The target is a BlaI family transcriptional regulator, a penicillinase repressor from Eubacteriales.

Target sequence: MRLSDSEWKIADCLWKNESMTITELTHELSPDTGWSKNTIITLLKRMIDKGAVTYVQEDRAKRFCPVIDRTEAELEETTSFLDKVYKGNIGLMISNLIGSEQLTEEQLEELRKIIKEG

Starting binder: SEEGKRQNRIFLLKIKIGSTQRIIAIAAKIISQIEKMIAQAEEELKSASGEEAEVLKAVIAGLEQAKAQLEELKAQSEQYLKDLKAALAEAES

Computed backbone of the complex, before any changes:
Amino acid sequence: MRLSDSEWKIADCLWKNESMTITELTHELSPDTGWSKNTIITLLKRMIDKGAVTYVQEDRAKRFCPVIDRTEAELEETTSFLDKVYKGNIGLMISNLIGSEQLTEEQLEELRKIIKEG
Amino acid sequence: SEEGKRQNRIFLLKIKIGSTQRIIAIAAKIISQIEKMIAQAEEELKSASGEEAEVLKAVIAGLEQAKAQLEELKAQSEQYLKDLKAALAEAES
């Protein structure tokens, strides 16, 4: 499953904060995006339909949380890229891999944080 | 409520188990693709010389480093999955 650029921005907020209400997401994203609450609602509905986001009812509000993990999403993008390049051009594939890091120490540290929280 | 909190924890643990299982599977797929790329670069190296050979050696070294990092991620994810399953079993008992 792949996220659009707009959906990545919502996912980034959820990955940083573990869960957020629509109001919290609007407050966090509106300064940089100009998105209204209605835009956030629309994107969340699409992400729920994809299975990327879910929510739990916490007292008076729905709190949205990510189903897809950041590492999972990044690896899916890597897989999609390799699939396209491998079928089309082996030389380009090798050149692109020389110029990129597939995993960073930061990604490994995120996994360590999940273990500590869990 | 305490039962509500317990059910939310069980729900979130199940989500983390699912995503961790997918991470393990995707990492294995990428490792397999990198192995194919290393094999192809090694085959090309057999007939390469000079600067071409040095570039191919650098490519292979970079691919092997990327593979090692993915193998470490996969191993850490497998341990995390084990811990998550133990936590889920405890929460459901």

Every structure and every effect on binding described here is a computational prediction, with nothing measured.

## R9H/Q40N

We begin with R9H/Q40N, two replacements in the binder's first helix, and the pair is predicted to be neutral. Position 9 has no stable partner before or after. N40 just grazes the target's Y86 as the binder shifts, apparently too little to matter. The starting sequence remains our working design.

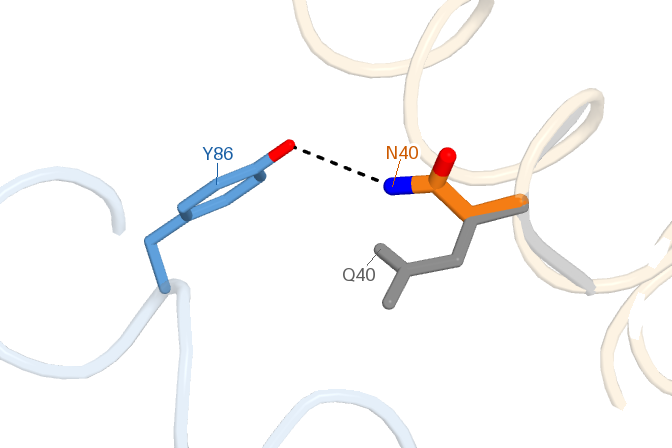
Q40N near target Y86, with the old binder overlaid on the new pose; in close-ups, old side chains are gray, new ones orange and target residues blue. The close-ups each come from a single predicted structure, whose polar contacts are dashed; only those that persist from model to model count as bonds in the text.

## I23Y/L63W

With I23Y/L63W, the modelled interface deteriorates sharply. The binder's I23 rests against target D69, T71 and E72, while L63, in the second helix, has no regular partner. The variant cannot be placed with confidence. Two aromatic rings may be too bulky, but we cannot separate their effects.

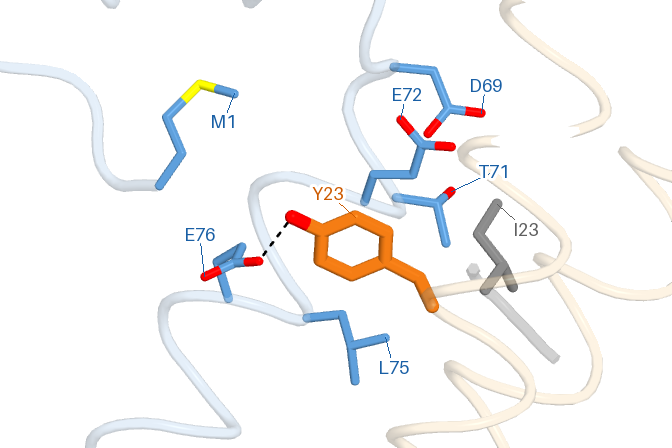
I23Y with target D69, T71, E72, L75 and E76.

## I26L/E54A

I26L/E54A is predicted to be beneficial. Isoleucine at binder position 26 touches only target L75; leucine, branching farther from the backbone, reaches E72 and E76 too. In the second helix, A54 merely brushes target I115. The binder shifts, bringing its I23 against target L75 and its I30 and Q33 against T79. A better fit along this target helix is a plausible explanation, though neither replacement is tested alone. Both enter the working design.

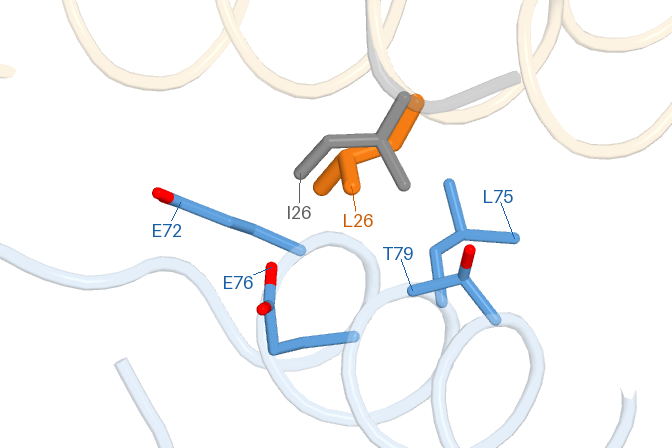
I26L with target E72, L75, E76 and T79, the old binder overlaid on the new pose.

## S19R/K29Q

The predicted effect of S19R/K29Q is strongly negative. Both binder residues make only glancing contacts, S19 with target V67, D69 and E72, and K29 with T79 and D83. No reliable pose emerges afterwards. Arginine might crowd the space around serine, but such light contacts leave the result unexplained.

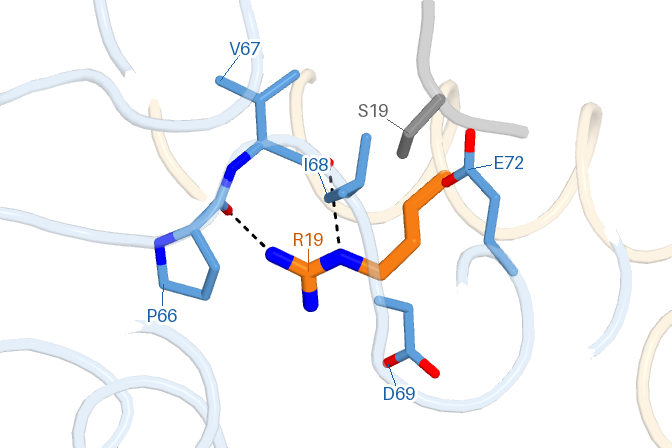
S19R with target V67, D69 and E72.

## K29E/L73Y

K29E/L73Y is expected to hurt badly. E29 lies against target T79, reversing the binder's charge near the acidic D83. In the second helix, L73 touches target T71 and L75, whereas tyrosine keeps only T71. Binder Q33 also loses its hydrogen bond to T79, and K36 leaves target Y86. Charge repulsion and poorer packing could both contribute.

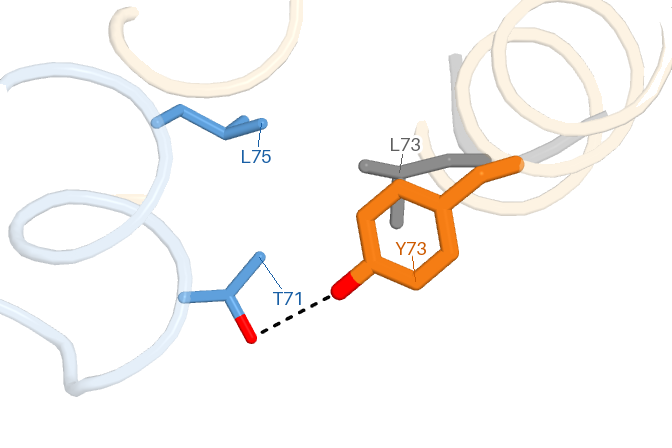
L73Y with target T71 and L75.

## E44Q/V59H

The modelled interaction gets weaker with E44Q/V59H. Binder position 44 loses its light contact with target G91 and S95. Histidine 59 trades valine's place near target I90 and I94 for a hydrogen bond to the G88 backbone. The binder moves and picks up other contacts, but these apparently fail to offset losing I23 against target L75 and Q33's bond to T79.

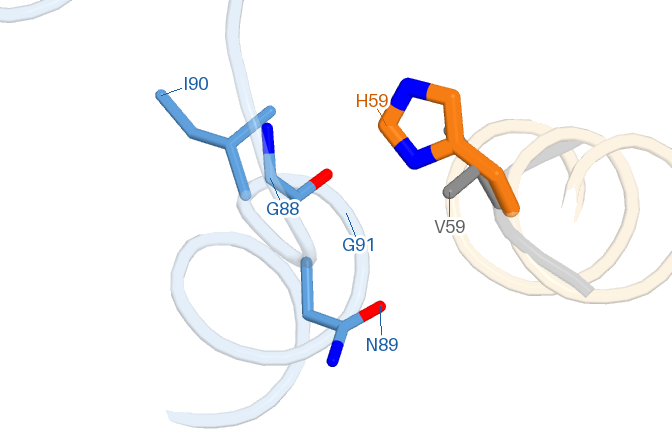
V59H with target G88, N89, I90 and G91, the old binder overlaid on the new pose.

## K29Y/Q33W

For K29Y/Q33W, the prediction is essentially unchanged. Y29 lies on target T79 and hydrogen-bonds to D83. W33 gives up glutamine's bond to T79, keeps L82 and D83, and extends to target Y86 and G88. Meanwhile, binder I23 and L73 both leave target L75. This patch seems to accommodate large rings, with gains and losses cancelling, and we keep the working design.

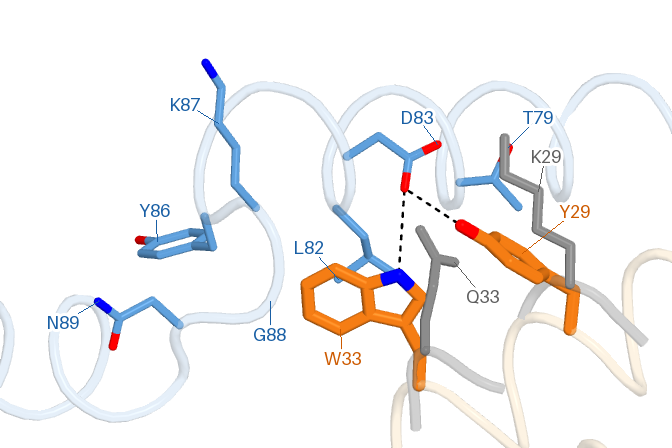
K29Y and Q33W with target T79, L82, D83, Y86 and G88.

## R22Y/I23R

R22Y/I23R is predicted to be highly deleterious. It removes the salt bridge from binder R22 to target E72, along with I23's packing against D69, T71, E72 and L75. The variant has no dependable pose, so moving the arginine one position along does not appear to substitute.

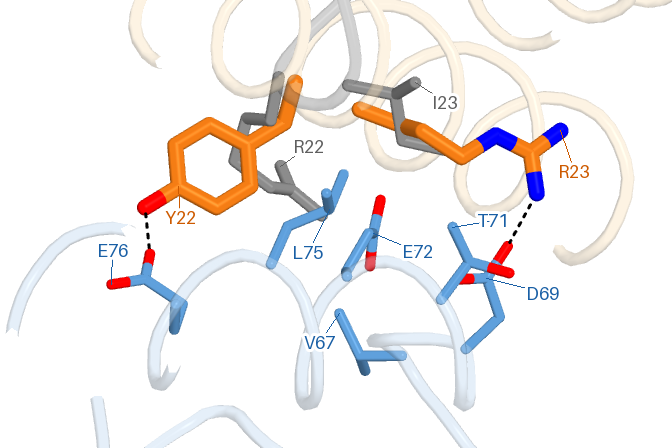
R22Y and I23R with target V67, D69, T71, E72 and L75.

## I23H/Q33T

With I23H/Q33T, the predicted effect is negative. Histidine keeps contact with target T71, E72 and L75 and hydrogen-bonds to D69. The shorter T33 still touches target L82 but loses glutamine's bonds to T79 and D83. Those losses, or burying a polar ring at position 23, may outweigh the new bond.

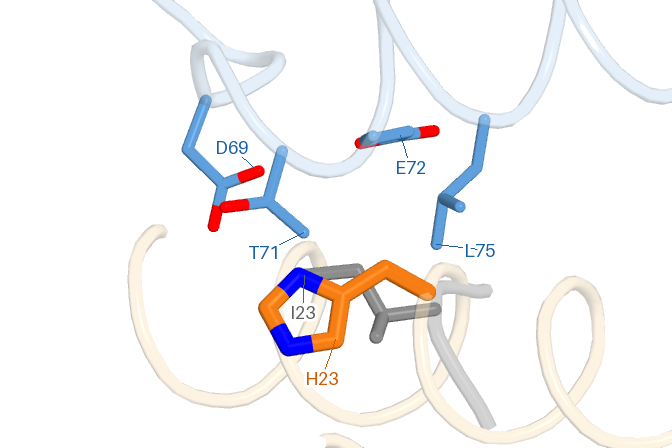
I23H with target D69, T71, E72 and L75.

## I23E/E52Q

I23E/E52Q is expected to hurt. E23 still lies against target T71, E72 and L75, but puts a negative charge beside D69, a likely source of repulsion. In the second helix, Q52 settles against target I98 where glutamate only skimmed it. Binder Q33 also loses its bond to target T79.

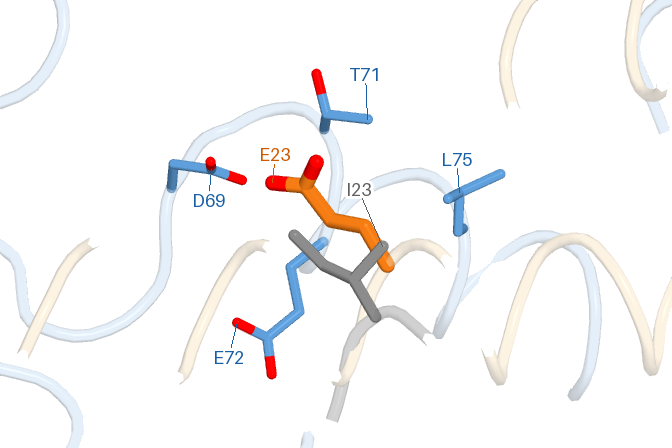
I23E with target D69, T71, E72 and L75.

## M37L/Y80R

The modelled interface improves with M37L/Y80R. Methionine at binder position 37 touches target L82 and I90; leucine adds V85 and Y86, its branched shape apparently suiting this hydrophobic cluster. Binder Q40 gains hydrogen bonds to the target backbone at Y86 and I90, and E44 gains one to S95, although I23 leaves L75 and Q33 loses its bond to D83.

Binder position 80 has no stable partner either way. The contacts thus point toward L37, without excluding an indirect role for R80. We carry both into the working design.

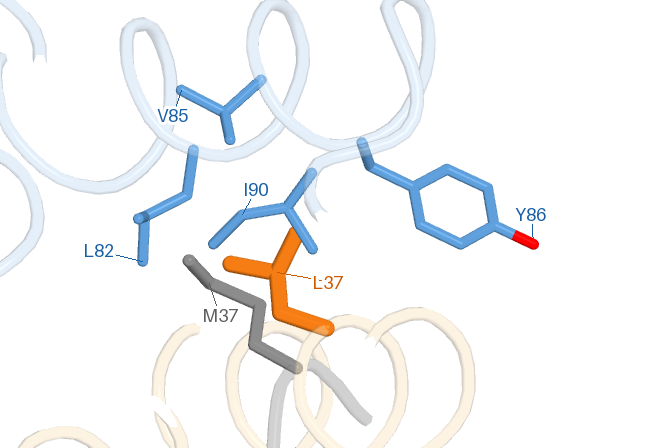
M37L with target L82, V85, Y86 and I90.

## R22Y/A66F

R22Y/A66F weakens the modelled interaction. Tyrosine touches target E72 and hydrogen-bonds to E76, but forfeits arginine's salt bridge with E72 and its bond to the V67 backbone. In the second helix, F66 adds packing against target T78. The extra aromatic contact seems a poor exchange for a positive charge beside this acidic patch.

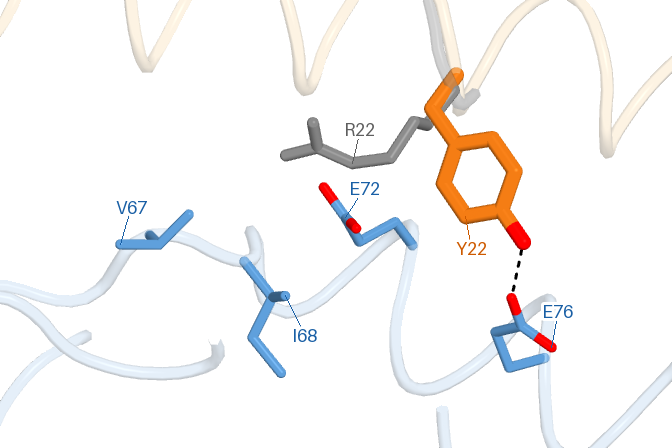
R22Y with target V67, E72 and E76.

## V55L/L56Y

V55L/L56Y, in the second helix, is predicted to be neutral. Like valine, L55 touches target I94 and I98. Y56 keeps I94 and adds a hydrogen bond to the target's G91 backbone. However, binder L37 leaves target I90, and E44's bond to S95 disappears. Larger side chains seem to fit without a net gain, so the working design stands.

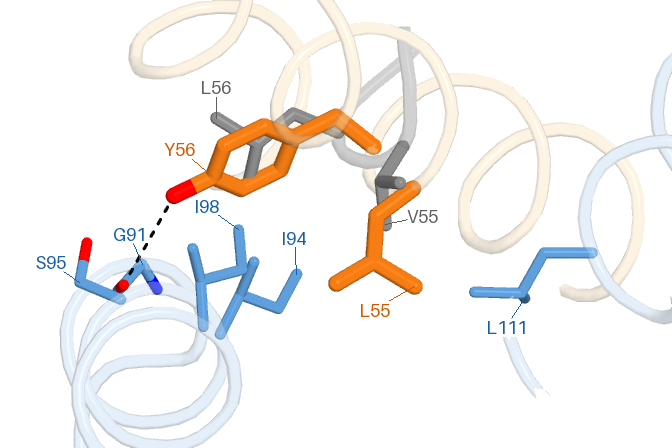
V55L and L56Y with target G91, I94, S95 and I98.

## K36Y/E52D

K36Y/E52D is predicted to be deleterious. Tyrosine lies against target Y86, just as lysine does. Aspartate, one carbon shorter than glutamate, retains target I98 but loses the hydrogen bond to S95. Binder Q40 also leaves Y86, and L37 leaves V85. Insufficient reach at 52 and crowding near 36 are both possible causes.

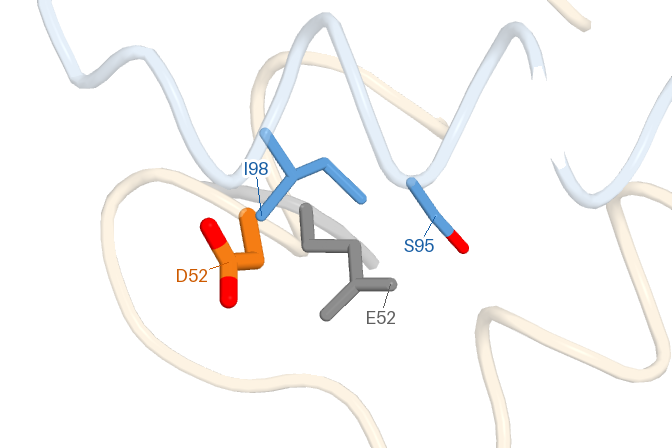
E52D with target S95 and I98.

## Q40M/Q69S

The modelled interface deteriorates with Q40M/Q69S. Methionine still touches target Y86, but lacks the amide that bonds to the backbone at Y86 and I90. Binder position 69 has no regular partner in either form. The pose shifts and binder E44 loses target G91 and S95, suggesting that Q40 helps anchor this region.

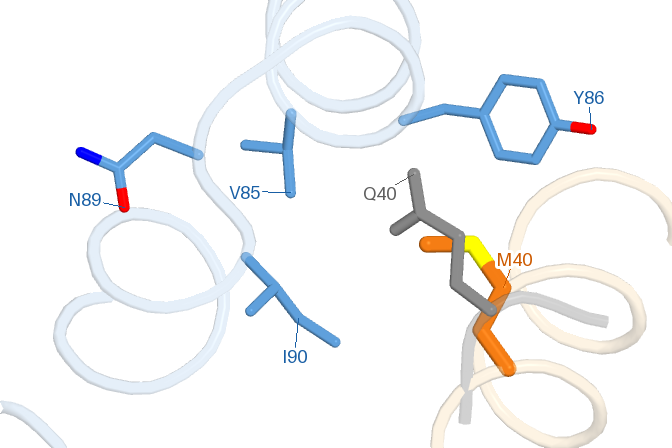
Q40M with target V85, Y86, N89 and I90.

## I30Q/L56D

I30Q/L56D makes the modelled interaction much weaker. Binder I30 sits against target L75, T78 and T79; glutamine keeps T78 and forms hydrogen bonds to T79 and the L75 backbone. D56 loses leucine's contact with target I94. The binder shifts, and its Q33 no longer bonds to T79. The new polar contacts probably cannot repay the hydrophobic packing lost at two sites.

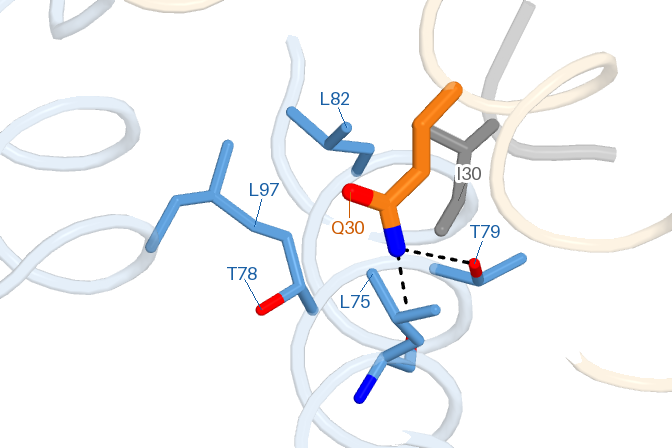
I30Q with target L75, T78, T79 and L82.

## I15W/E51N

For I15W/E51N, the predicted effect is strongly negative. Tryptophan keeps isoleucine's contact with target V67, but nearby binder F11 loses target V56. In the second helix, N51 leaves target I98 for L108 and a hydrogen bond to R112. The large ring may displace its neighbour, though these contacts do not fully explain so large a decline.

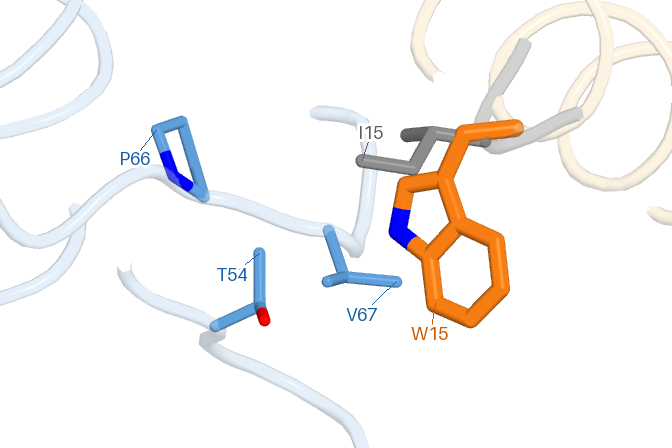
I15W with target T54, P66 and V67.

## I15Y/I30L

I15Y/I30L is expected to hurt severely. It changes the binder residues resting on target V67 and on L75, T78 and T79, and no convincing pose results. Position 15 may dislike rings, or position 30 may need isoleucine's particular shape; the pair cannot tell us which.

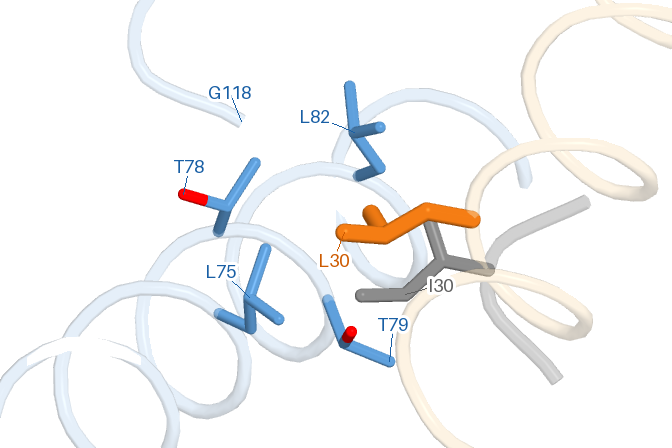
I30L with target L75, T78, T79 and L82.

## R22H/Q33I

With R22H/Q33I, the modelled interface deteriorates greatly. Histidine hydrogen-bonds to target E72, but arginine's salt bridge and bond to the V67 backbone are gone. I33 keeps target L82 and loses both hydrogen bonds to T79. Removing two polar anchors together probably accounts for the decline.

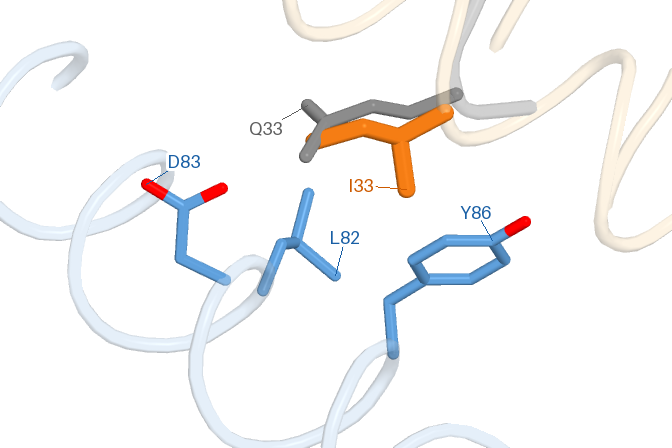
Q33I with target L82, D83 and Y86, the old binder overlaid on the new pose.

## What the predictions favor

The best design carries I26L/M37L/E54A/Y80R. Its modelled interface is confident and far better than the starting one.

Final binder: SEEGKRQNRIFLLKIKIGSTQRIIALAAKIISQIEKLIAQAEEELKSASGEEAAVLKAVIAGLEQAKAQLEELKAQSEQRLKDLKAALAEAES

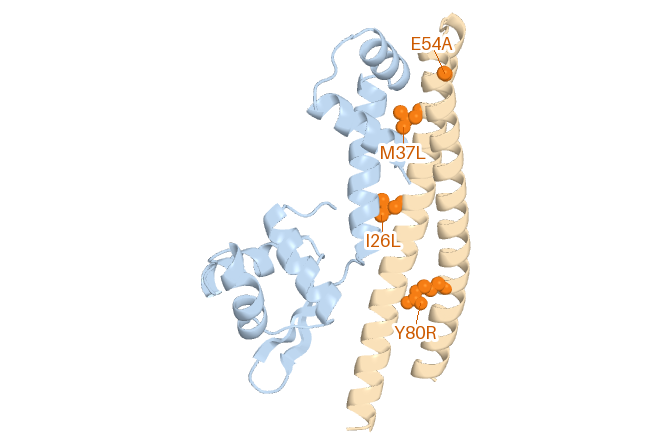
The final complex, with the target pale blue, the binder pale orange and side chains that differ from the start as orange spheres.

The predictions favor aliphatic side chains along the binder's first helix: I15 on target V67, I23 beside T71 and E72, L26 and I30 around L75, and L37 among L82, V85, Y86 and I90. Binder F11 covers target T54 and V56. From the second helix, V55, L56 and V59 meet target I94, while L73 meets T71 and L75.

Around that packing, they favor long polar side chains: binder R22 for target E72, Q33 for T79, Q40 for the backbone at Y86 and I90, and E44 and E52 for S95. Aromatics able to form hydrogen bonds appear tolerated at binder positions 29, 33 and 56, without a net benefit.

The predictions argue against acidic residues near target D69, D83 or I94, rings at binder position 15, shortening the polar anchors, and replacing R22, I23 or I30. Since every variant changes two residues, these single-position preferences remain inferences.